# Side-chain requirements of a nanobody directed at RsfS

A surface that mixes aromatic and aliphatic side chains with charged ones poses a double problem: a binder must cover the nonpolar groups closely while leaving the charges either paired or in water. The site considered here, on the ribosomal silencing factor RsfS from Pyramidobacter, is such a surface, assembled from helices, strands and loops. All structures and binding effects described below were inferred by computation, and none was measured.

Target sequence: MNENTHKIQEELVSALLDKRALDVLSMDVGAVTPLADGFIVASGNSDVHMSALVNAVTDCLDRLRADYRVEGAMSSQWTLIDAGDLVIHIFSVKAREFYKVERLWGDVPVQRYESRD

Starting nanobody (VHH) sequence: QVQLVETGGGLVQPGGSLRLSCTASGYSISNYYMNWVRQAPGKGLEWLSGINEDGDSTFYVDSVKGRFTISRDNAKNTLYLQMNSLQPDDTAVYFCAREELSRFGSLMDYWGQGTQVTVSS

Computed backbone of the complex, before any changes:
């Protein structure tokens, strides 16, 4: 992961933490896929909270002049923000438990972030 | 050719029950997450329930939790939705969908034609 991508990742994580995102992770995936360098995963506890998290990410990407697409896999349970080298996954708490996130990405480097008070 | 076919829809009174079936052909459902999704008249798609490959992990939206039960019979290549305590706002077309889940994302890549459920007082 290059220095610019890592800086963008740090800004996105900070934006999510400022909005009280739950269970924030970052992952280095460049060694296992050509599709991205990093993933960011976070959870929201309501539809309104998830919308606030998505807006926090897209506002941050807009400020950084990054291109992105927002894709919903289904109605508000899993939103994907594809920023090219970084992909941001926003889950509901229920969807995150159902997919068992640790099982999916247990073989890549993961950093966990503490919630902000 | 991959196909999913839903059956078991129909007209039912409020408080009634229906059991939907979704039979797959062209692939084995045993390696895939499977889902039920509905679309009420004039509304978007609503993910209702999902089930993992072995059936030991399930998802339900709050509006159906306790009333609906997802299950699968991998030997018969069939997904089920038991719907109890049906109310008029459960009226919709119900689809089953295959989900290919990977650590890089997920996709509901094959859908059935849907089966109509109508709950009428």
């Amino acid at each position: 992961m290059n220095e610019n991508t890592h800086k963008i990742q740090e800004e996105l994580v900070s934006a999510l933490l400022d909005k009280r995102a739950l269970d924030v992770l970052s992952m280095d995936v460049g060694a296992v896929t050509p599709l991205a360098d990093g993933f960011i995963v976070a959870s929201g506890n309501s539809d309104v909270h998830m919308s606030a998290l998505v807006n926090a990410v897209t506002d941050c990407l807009d400020r950084l002049r990054a291109d992105y697409r927002v894709e919903g896999a289904m109605s508000s349970q899993w939103t994907l923000i594809d920023a090219g080298d970084l992909v941001i996954h926003i889950f509901s708490v229920k969807a995150r438990e159902f997919y068992k996130v640790e099982r999916l990405w247990g073989d890549v480097p993961v950093q966990r972030y503490e919630s902000r008070d | 050719q991959v196909q999913l076919v839903e059956t078991g829809g129909g007209l039912v009174q409020p408080g009634g029950s229906l059991r939907l079936s979704c039979t797959a052909s062209g692939y084995s459902i045993s390696n895939y997450y499977m889902n039920w999704v509905r679309q009420a008249p004039g509304k978007g798609l609503e993910w209702l329930s999902g089930i993992n490959e072995d059936g030991d992990s399930t998802f339900y939206v709050d509006s159906v939790k306790g009333r609906f039960t997802i299950s699968r019979d991998n030997a018969k290549n069939t997904l089920y939705l038991q719907m109890n305590s049906l109310q008029p706002d459960d009226t919709a077309v119900y689809f089953c969908a295959r989900e290919e889940l990977s650590r890089f994302g997920s996709l509901m890549d094959y859908w059935g034609q849907g089966t109509q459920v109508t709950v009428s007082s």

Residues are numbered sequentially along each chain, not by an antibody convention. In the starting model, the binder's CDR1 and CDR2 lay against the target helix bearing F98 and Y99, while CDR3 reached target W78, L104 and W105. Every mutation was made in the binder, and each design was built on and compared with the best so far, termed the baseline.

## Design 1: S102W and G105M

S102W and G105M enlarged two CDR3 residues that had only grazed target L104 and W78, respectively. In the predictions, the mutant looked like a step backward. It could not be placed reliably on the target, and crowding by either larger side chain was one possible cause.

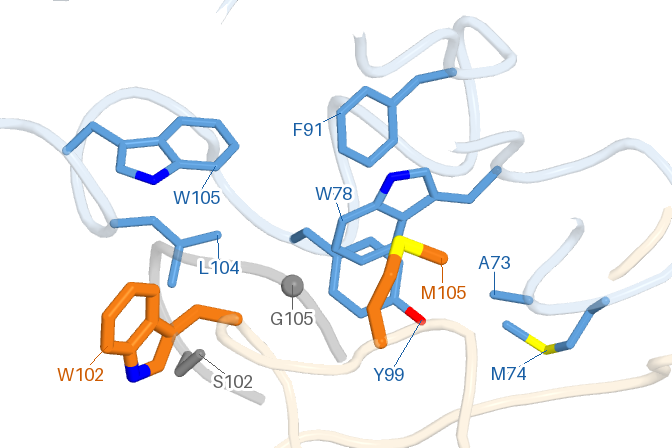
S102W and G105M laid onto the baseline pose near target W78 and L104, with old side chains gray, new ones orange and target residues blue. The close-ups each come from a single predicted structure, whose polar contacts are dashed; a bond that most other predictions lack is treated as absent in the text.

## Design 2: F59Q and E99R

F59Q replaced a CDR2 ring lying against target Q77, K94 and F98, while E99R reversed the charge of a CDR3 residue hydrogen-bonded to target Y99. Our calculations indicated that the pair strongly disfavored complex formation. No dependable pose emerged, but losing either the aromatic packing or the carboxylate acceptor could have been responsible.

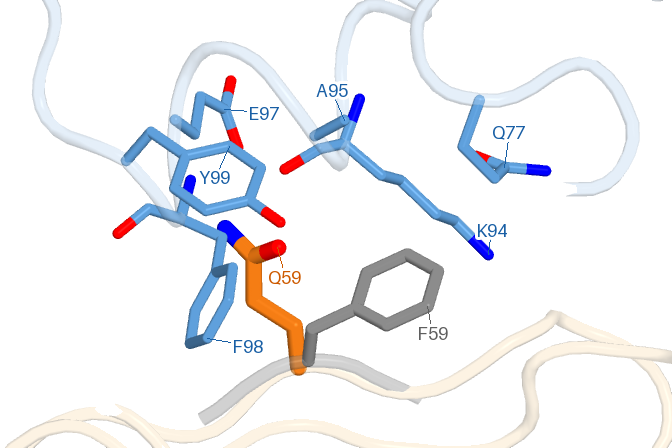
F59Q laid onto the baseline pose near target Q77, K94 and F98.

## Design 3: Y33V and E99D

Y33V removed a CDR1 ring from target F98 and Y99, and E99D shortened the hydrogen-bonding partner of that same target tyrosine. Carrying both, the modelled complex appeared much less stable than the baseline, and its geometry was uncertain. Aspartate kept the charge but may have lacked the reach, although its effect could not be separated from that of Y33V.

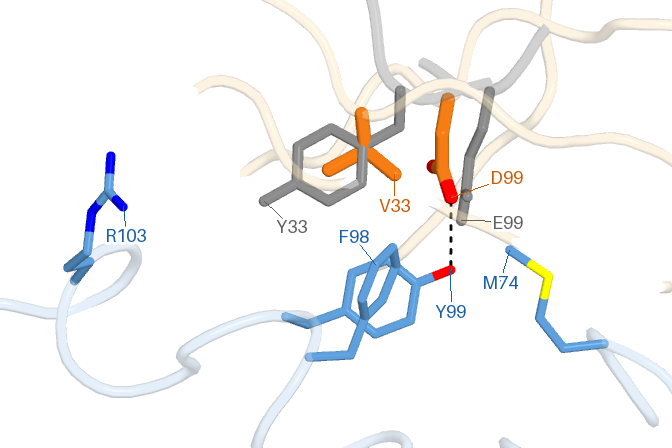
Y33V and E99D with target M74, F98 and Y99.

## Design 4: R103V and M108G

R103V altered a CDR3 arginine that contacted target L104 and W105 and formed a salt bridge with D107; M108G deleted a CDR3 side chain resting on target M74. The variant's predicted affinity came out behind the baseline. Without a trustworthy pose, the loss of the charge pair or of nonpolar surface remained a tentative explanation.

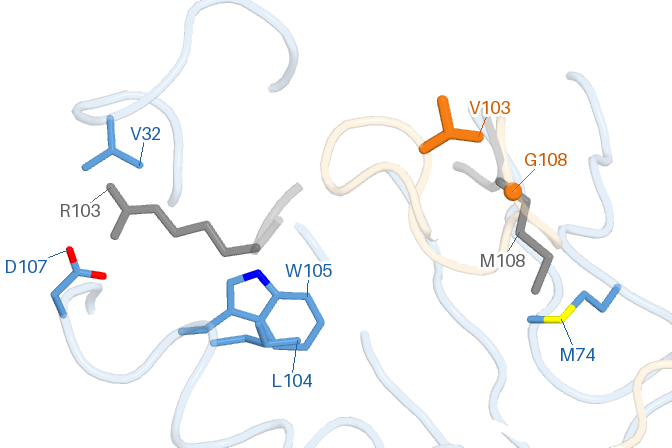
R103V and M108G laid onto the baseline pose near target M74, W105 and D107.

## Design 5: Y33V and G50V

Y33V, again removing the ring beside target F98 and Y99, was combined with G50V, at a CDR2 glycine in slight contact with F98. The mutant looked like a setback for predicted binding. Its placement was unresolved, though a branched side chain may have fitted poorly in the glycine's space.

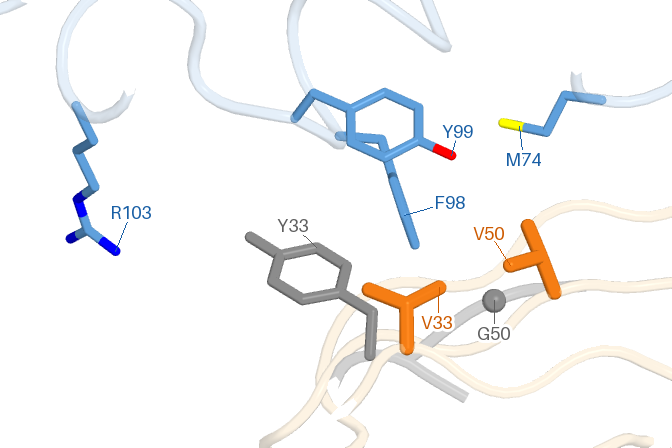
Y33V and G50V with target F98 and Y99.

## Design 6: L101V

L101V alone shortened a CDR3 leucine seated among target W78, Y99 and L104. By our calculations, it strongly disfavored association, and no reliable pose was obtained. In this particular sequence background, leucine's extra reach may have helped hold the loop against the hydrophobic cluster.

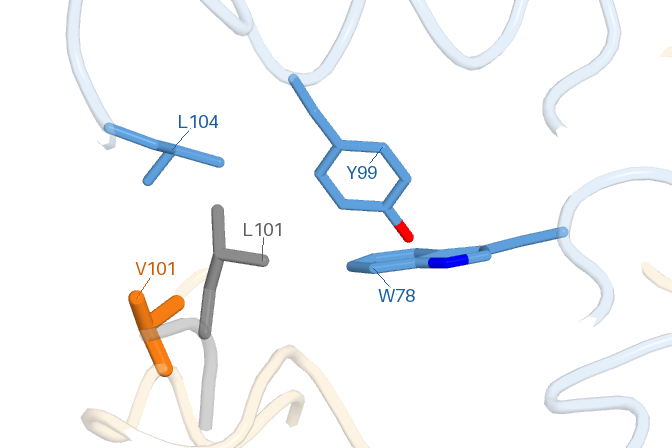
L101V laid onto the baseline pose among target W78, Y99 and L104.

## Design 7: Y33E and G105L

Y33E substituted an acid for the ring contacting target F98 and Y99, and G105L added bulk where glycine had skimmed target W78. With these mutations, the computed complex appeared far less stable than the baseline. New contacts could not be assigned; burying a charge against aromatic rings and crowding CDR3 were both plausible costs.

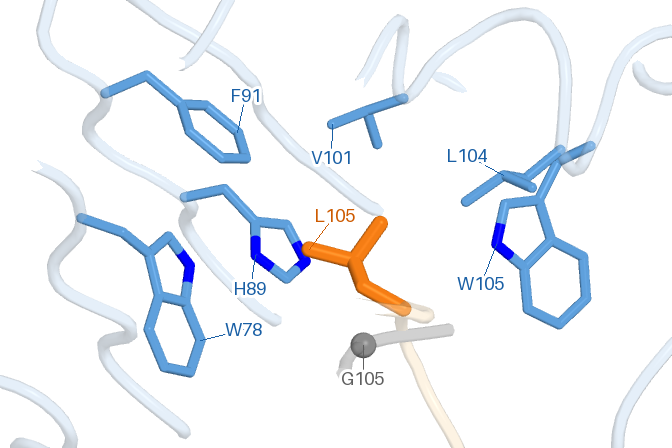
G105L with target W78, H89 and F91.

## Design 8: Y33W and S57F

Y33W enlarged the ring on target F98 and Y99, while S57F replaced a CDR2 serine hydrogen-bonded to the F98 backbone. Set against the baseline, the predicted affinity fell far behind. The pose was uncertain, but the serine hydroxyl was necessarily gone, and two larger rings may have overfilled the space around target F98.

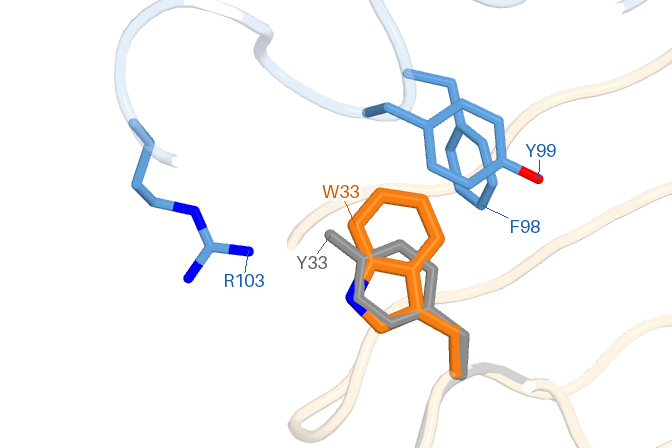
Y33W laid onto the baseline pose beside target F98, Y99 and R103.

## Design 9: Y33Q and E53W

Y33Q exchanged the ring against target F98 and Y99 for an amide, and E53W replaced a CDR2 acid lightly touching target R103. The mutant looked like a large step backward in the predictions, with no well-defined pose. Poorer nonpolar packing or the loss of negative charge near the arginine could have contributed.

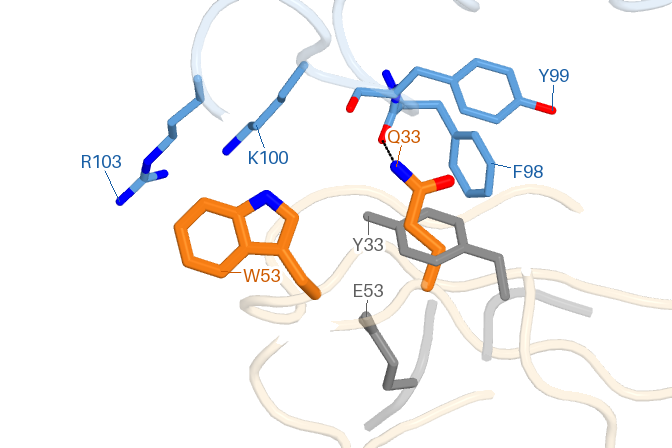
Y33Q and E53W with target F98, Y99 and R103.

## Design 10: Y33V and R103W

Y33V reduced the side chain on target F98 and Y99, while R103W replaced the arginine that met target L104, W105 and D107. Our calculations indicated that the pair favored complex formation, and both mutations entered the baseline.

Binder V33 retained the tyrosine's partners, and W103 lay against target V29, V32, F39 and W105, a nonpolar patch where burying an indole plausibly outweighed the lost salt bridge. Elsewhere, binder N52 took over from S57 in hydrogen-bonding to the target F98 backbone, binder D54 paired with target K100, and framework W47 lost contact with target Q77 and Y99. Neither mutation was tested alone, so the gain belonged to the pair.

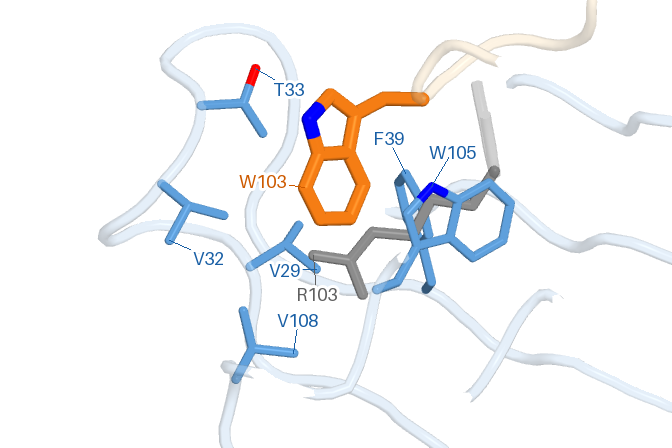
R103W near target V29, V32, F39 and W105, with the old binder laid onto the new pose.

## Design 11: S57L and L101V

S57L replaced a serine now resting on target F98, and L101V shortened a leucine now touching target Y99 and L104. Carrying both, the modelled complex appeared more stable than the baseline, and both were carried forward.

Binder L57 reached target E97 as well as F98, while V101 contacted target W78, Y99 and L104. The added nonpolar surface in CDR2 may have helped. Because L101V alone had fared so badly in design 6, its cost evidently either depended on the surrounding sequence or was offset here by S57L.

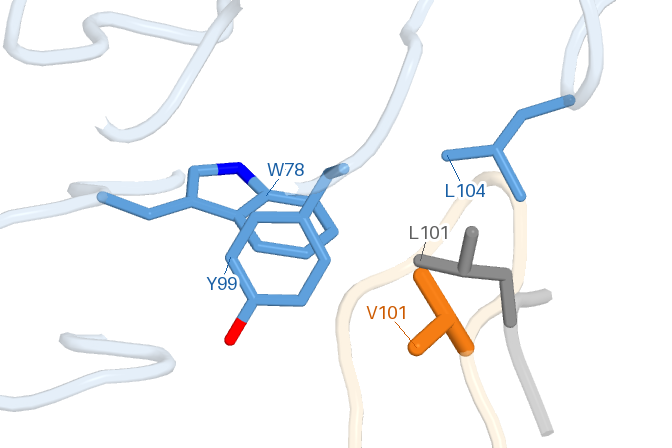
L101V with target W78, Y99 and L104.

## Design 12: D56Y and E99R

D56Y removed a CDR2 salt bridge to target K100, and E99R replaced the glutamate hydrogen-bonded to target Y99. The variant's computed affinity came out far behind the baseline, and it had no credible pose. This second poor result involving E99R suggested a need for the glutamate, although another mutation had accompanied it each time.

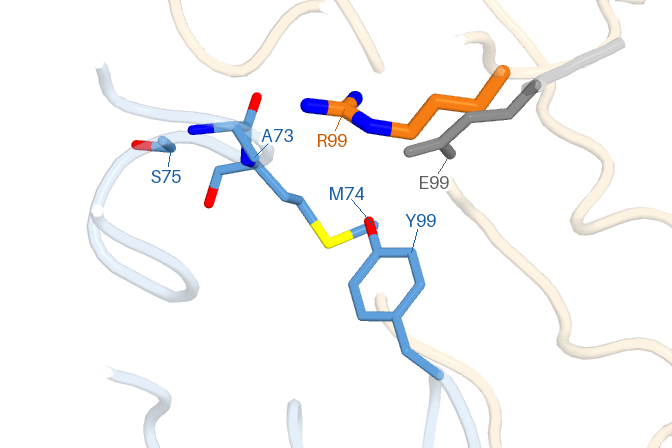
E99R laid onto the baseline pose near target M74 and Y99.

## Design 13: N52V and D54E

In CDR2, N52V replaced the asparagine hydrogen-bonded to the target F98 backbone, and D54E lengthened an acid paired with target K100 and R103. The mutant looked like a major setback for predicted binding.

Binder V52 still touched target F98 but lacked the hydrogen bond, and E54 found no steady partner. Binder V33 also lost target Y99. New packing elsewhere, on target M74 and W78, did not compensate, which suggested that the geometry of the polar contacts mattered.

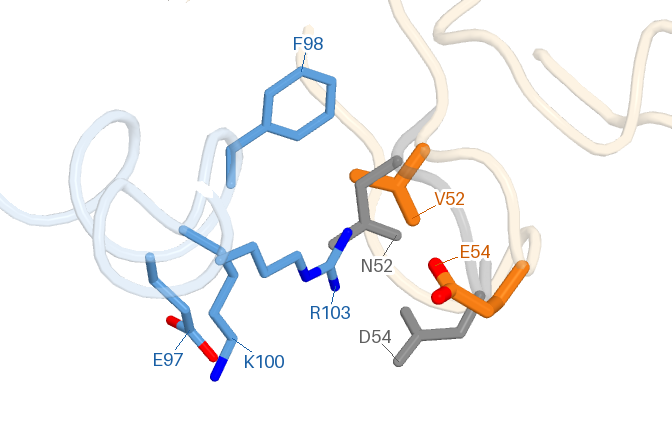
N52V and D54E with target F98, K100 and R103.

## Design 14: F104S

F104S removed a CDR3 ring lying against target L35, A36, F39 and V87. Our calculations indicated that this single mutation favored complex formation, and it joined the baseline.

Binder S104 only brushed target L35, E71 and L80, while binder S106 gained contact with target W78. These contacts did not readily explain the result. Possibly the smaller residue let a loop already carrying W103 settle more comfortably.

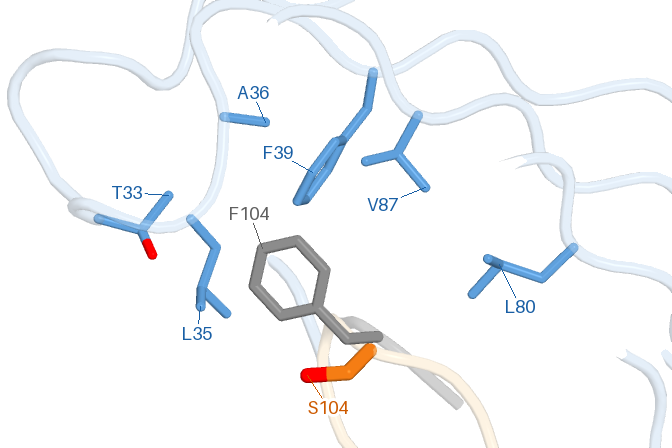
F104S with target L35, A36, F39 and V87.

## Design 15: F59H and S104L

F59H substituted a smaller, more polar ring for one spanning target Q77, K94, A95 and F98; S104L enlarged the serine near target L35, E71 and L80. With this pair, the predicted complex appeared much less stable than the baseline.

Binder H59 kept only target F98, and the new leucine touched target L35. The binder gained packing on target M74, but its V33, D54 and L57 lost target Y99, K100 and E97, respectively. The pattern suggested a loosened hold around the helix, though either mutation could have caused it.

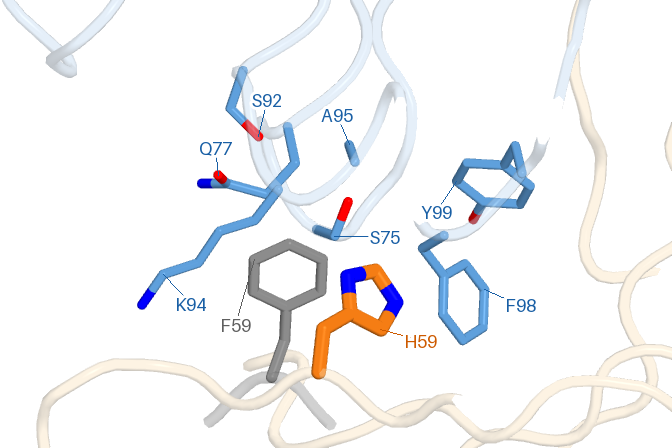
F59H with target Q77, K94, A95 and F98.

## Design 16: E99D and V101Y

E99D shortened the acid bonded to target Y99, and V101Y introduced a ring where valine had fitted among target W78, Y99 and L104. Relative to the baseline, the predicted affinity came out far behind. No reliable structure was available, but insufficient reach at binder position 99 or excess bulk at 101 would have fitted the result.

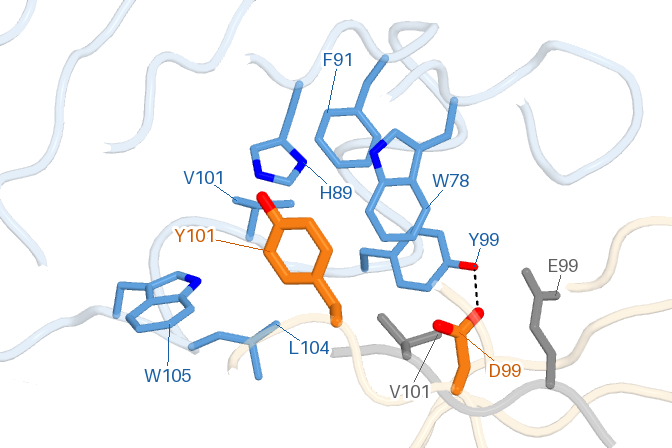
E99D and V101Y with target W78, Y99 and L104.

## Design 17: G105A

G105A added just a methyl group to the CDR3 glycine lying in slight contact with target W78 and L80. In the predictions, this looked like a large step backward, and the binder could not be confidently positioned. The loop may have needed a backbone conformation favored by glycine, or lacked room for any side chain, consistent with designs 1 and 7.

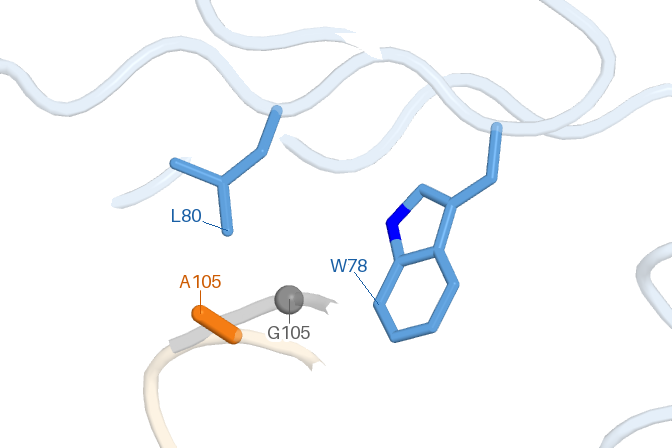
G105A with target W78 and L80.

## Design 18: W103T and M108F

W103T removed an indole that now contacted target V32, T33, L35, F39, L104 and W105 and hydrogen-bonded to the L104 backbone. M108F replaced the methionine on target M74. Our calculations indicated that the pair strongly disfavored complex formation. The pose was undetermined, but threonine could hardly have covered the same patch, and a rigid ring may have been a poor substitute for flexible methionine.

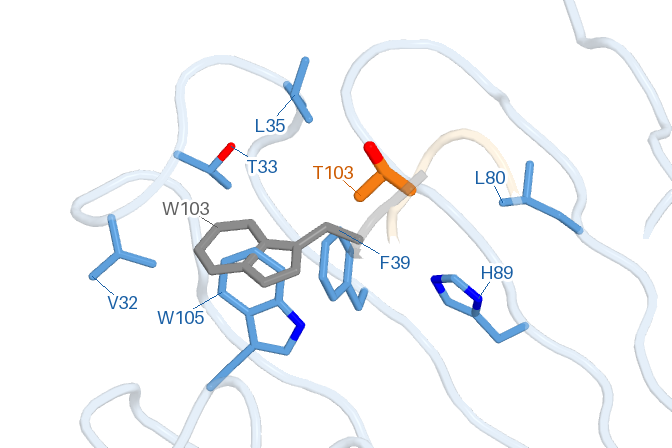
W103T with target V32, L35, F39 and W105.

## The resulting nanobody and the preferences of the site

The best design overall was design 14, carrying Y33V, S57L, L101V, R103W and F104S. It was predicted to bind far better than the starting nanobody, although its interface was modelled with only moderate confidence.

Final sequence: QVQLVETGGGLVQPGGSLRLSCTASGYSISNYVMNWVRQAPGKGLEWLSGINEDGDLTFYVDSVKGRFTISRDNAKNTLYLQMNSLQPDDTAVYFCAREEVSWSGSLMDYWGQGTQVTVSS

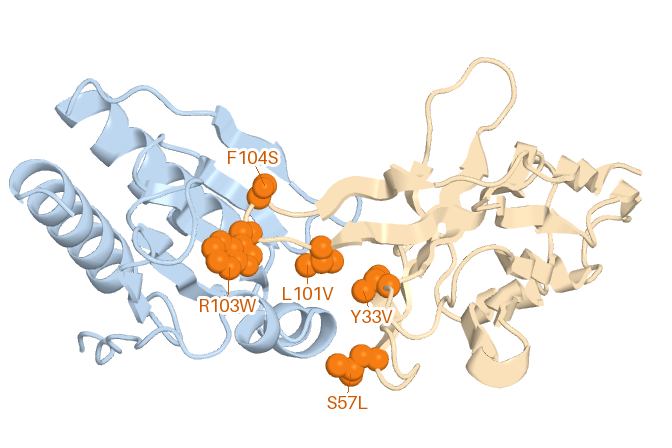
The whole final complex, with the target pale blue, the binder pale orange and the side chains that differ from the start as orange spheres.

Around target F98 and Y99, the predictions favored nonpolar packing from binder V33, L57 and F59, together with a full-length glutamate at binder position 99 to hydrogen-bond to the tyrosine. Beside these, they favored keeping binder N52 against target F98, and the acids E53 and D54 opposite target R103 and K100.

In CDR3, the favored arrangement placed a tryptophan at position 103 on the patch around target V32, F39 and W105, a compact aliphatic residue at 101 among target W78, Y99 and L104, and small residues at 104 to 106. Binder M108 and framework W47 covered target M74.

The predictions argued most directly against adding a side chain at binder position 105. Designs that altered binder E99, made position 59 more polar, changed N52 and D54, or put a small residue at 103 also fared poorly, though that evidence came from paired mutations. Added bulk alone was no guide to predicted affinity: the favored design combined a large hydrophobic residue on a broad nonpolar patch with small neighbors that presumably let the loop fit.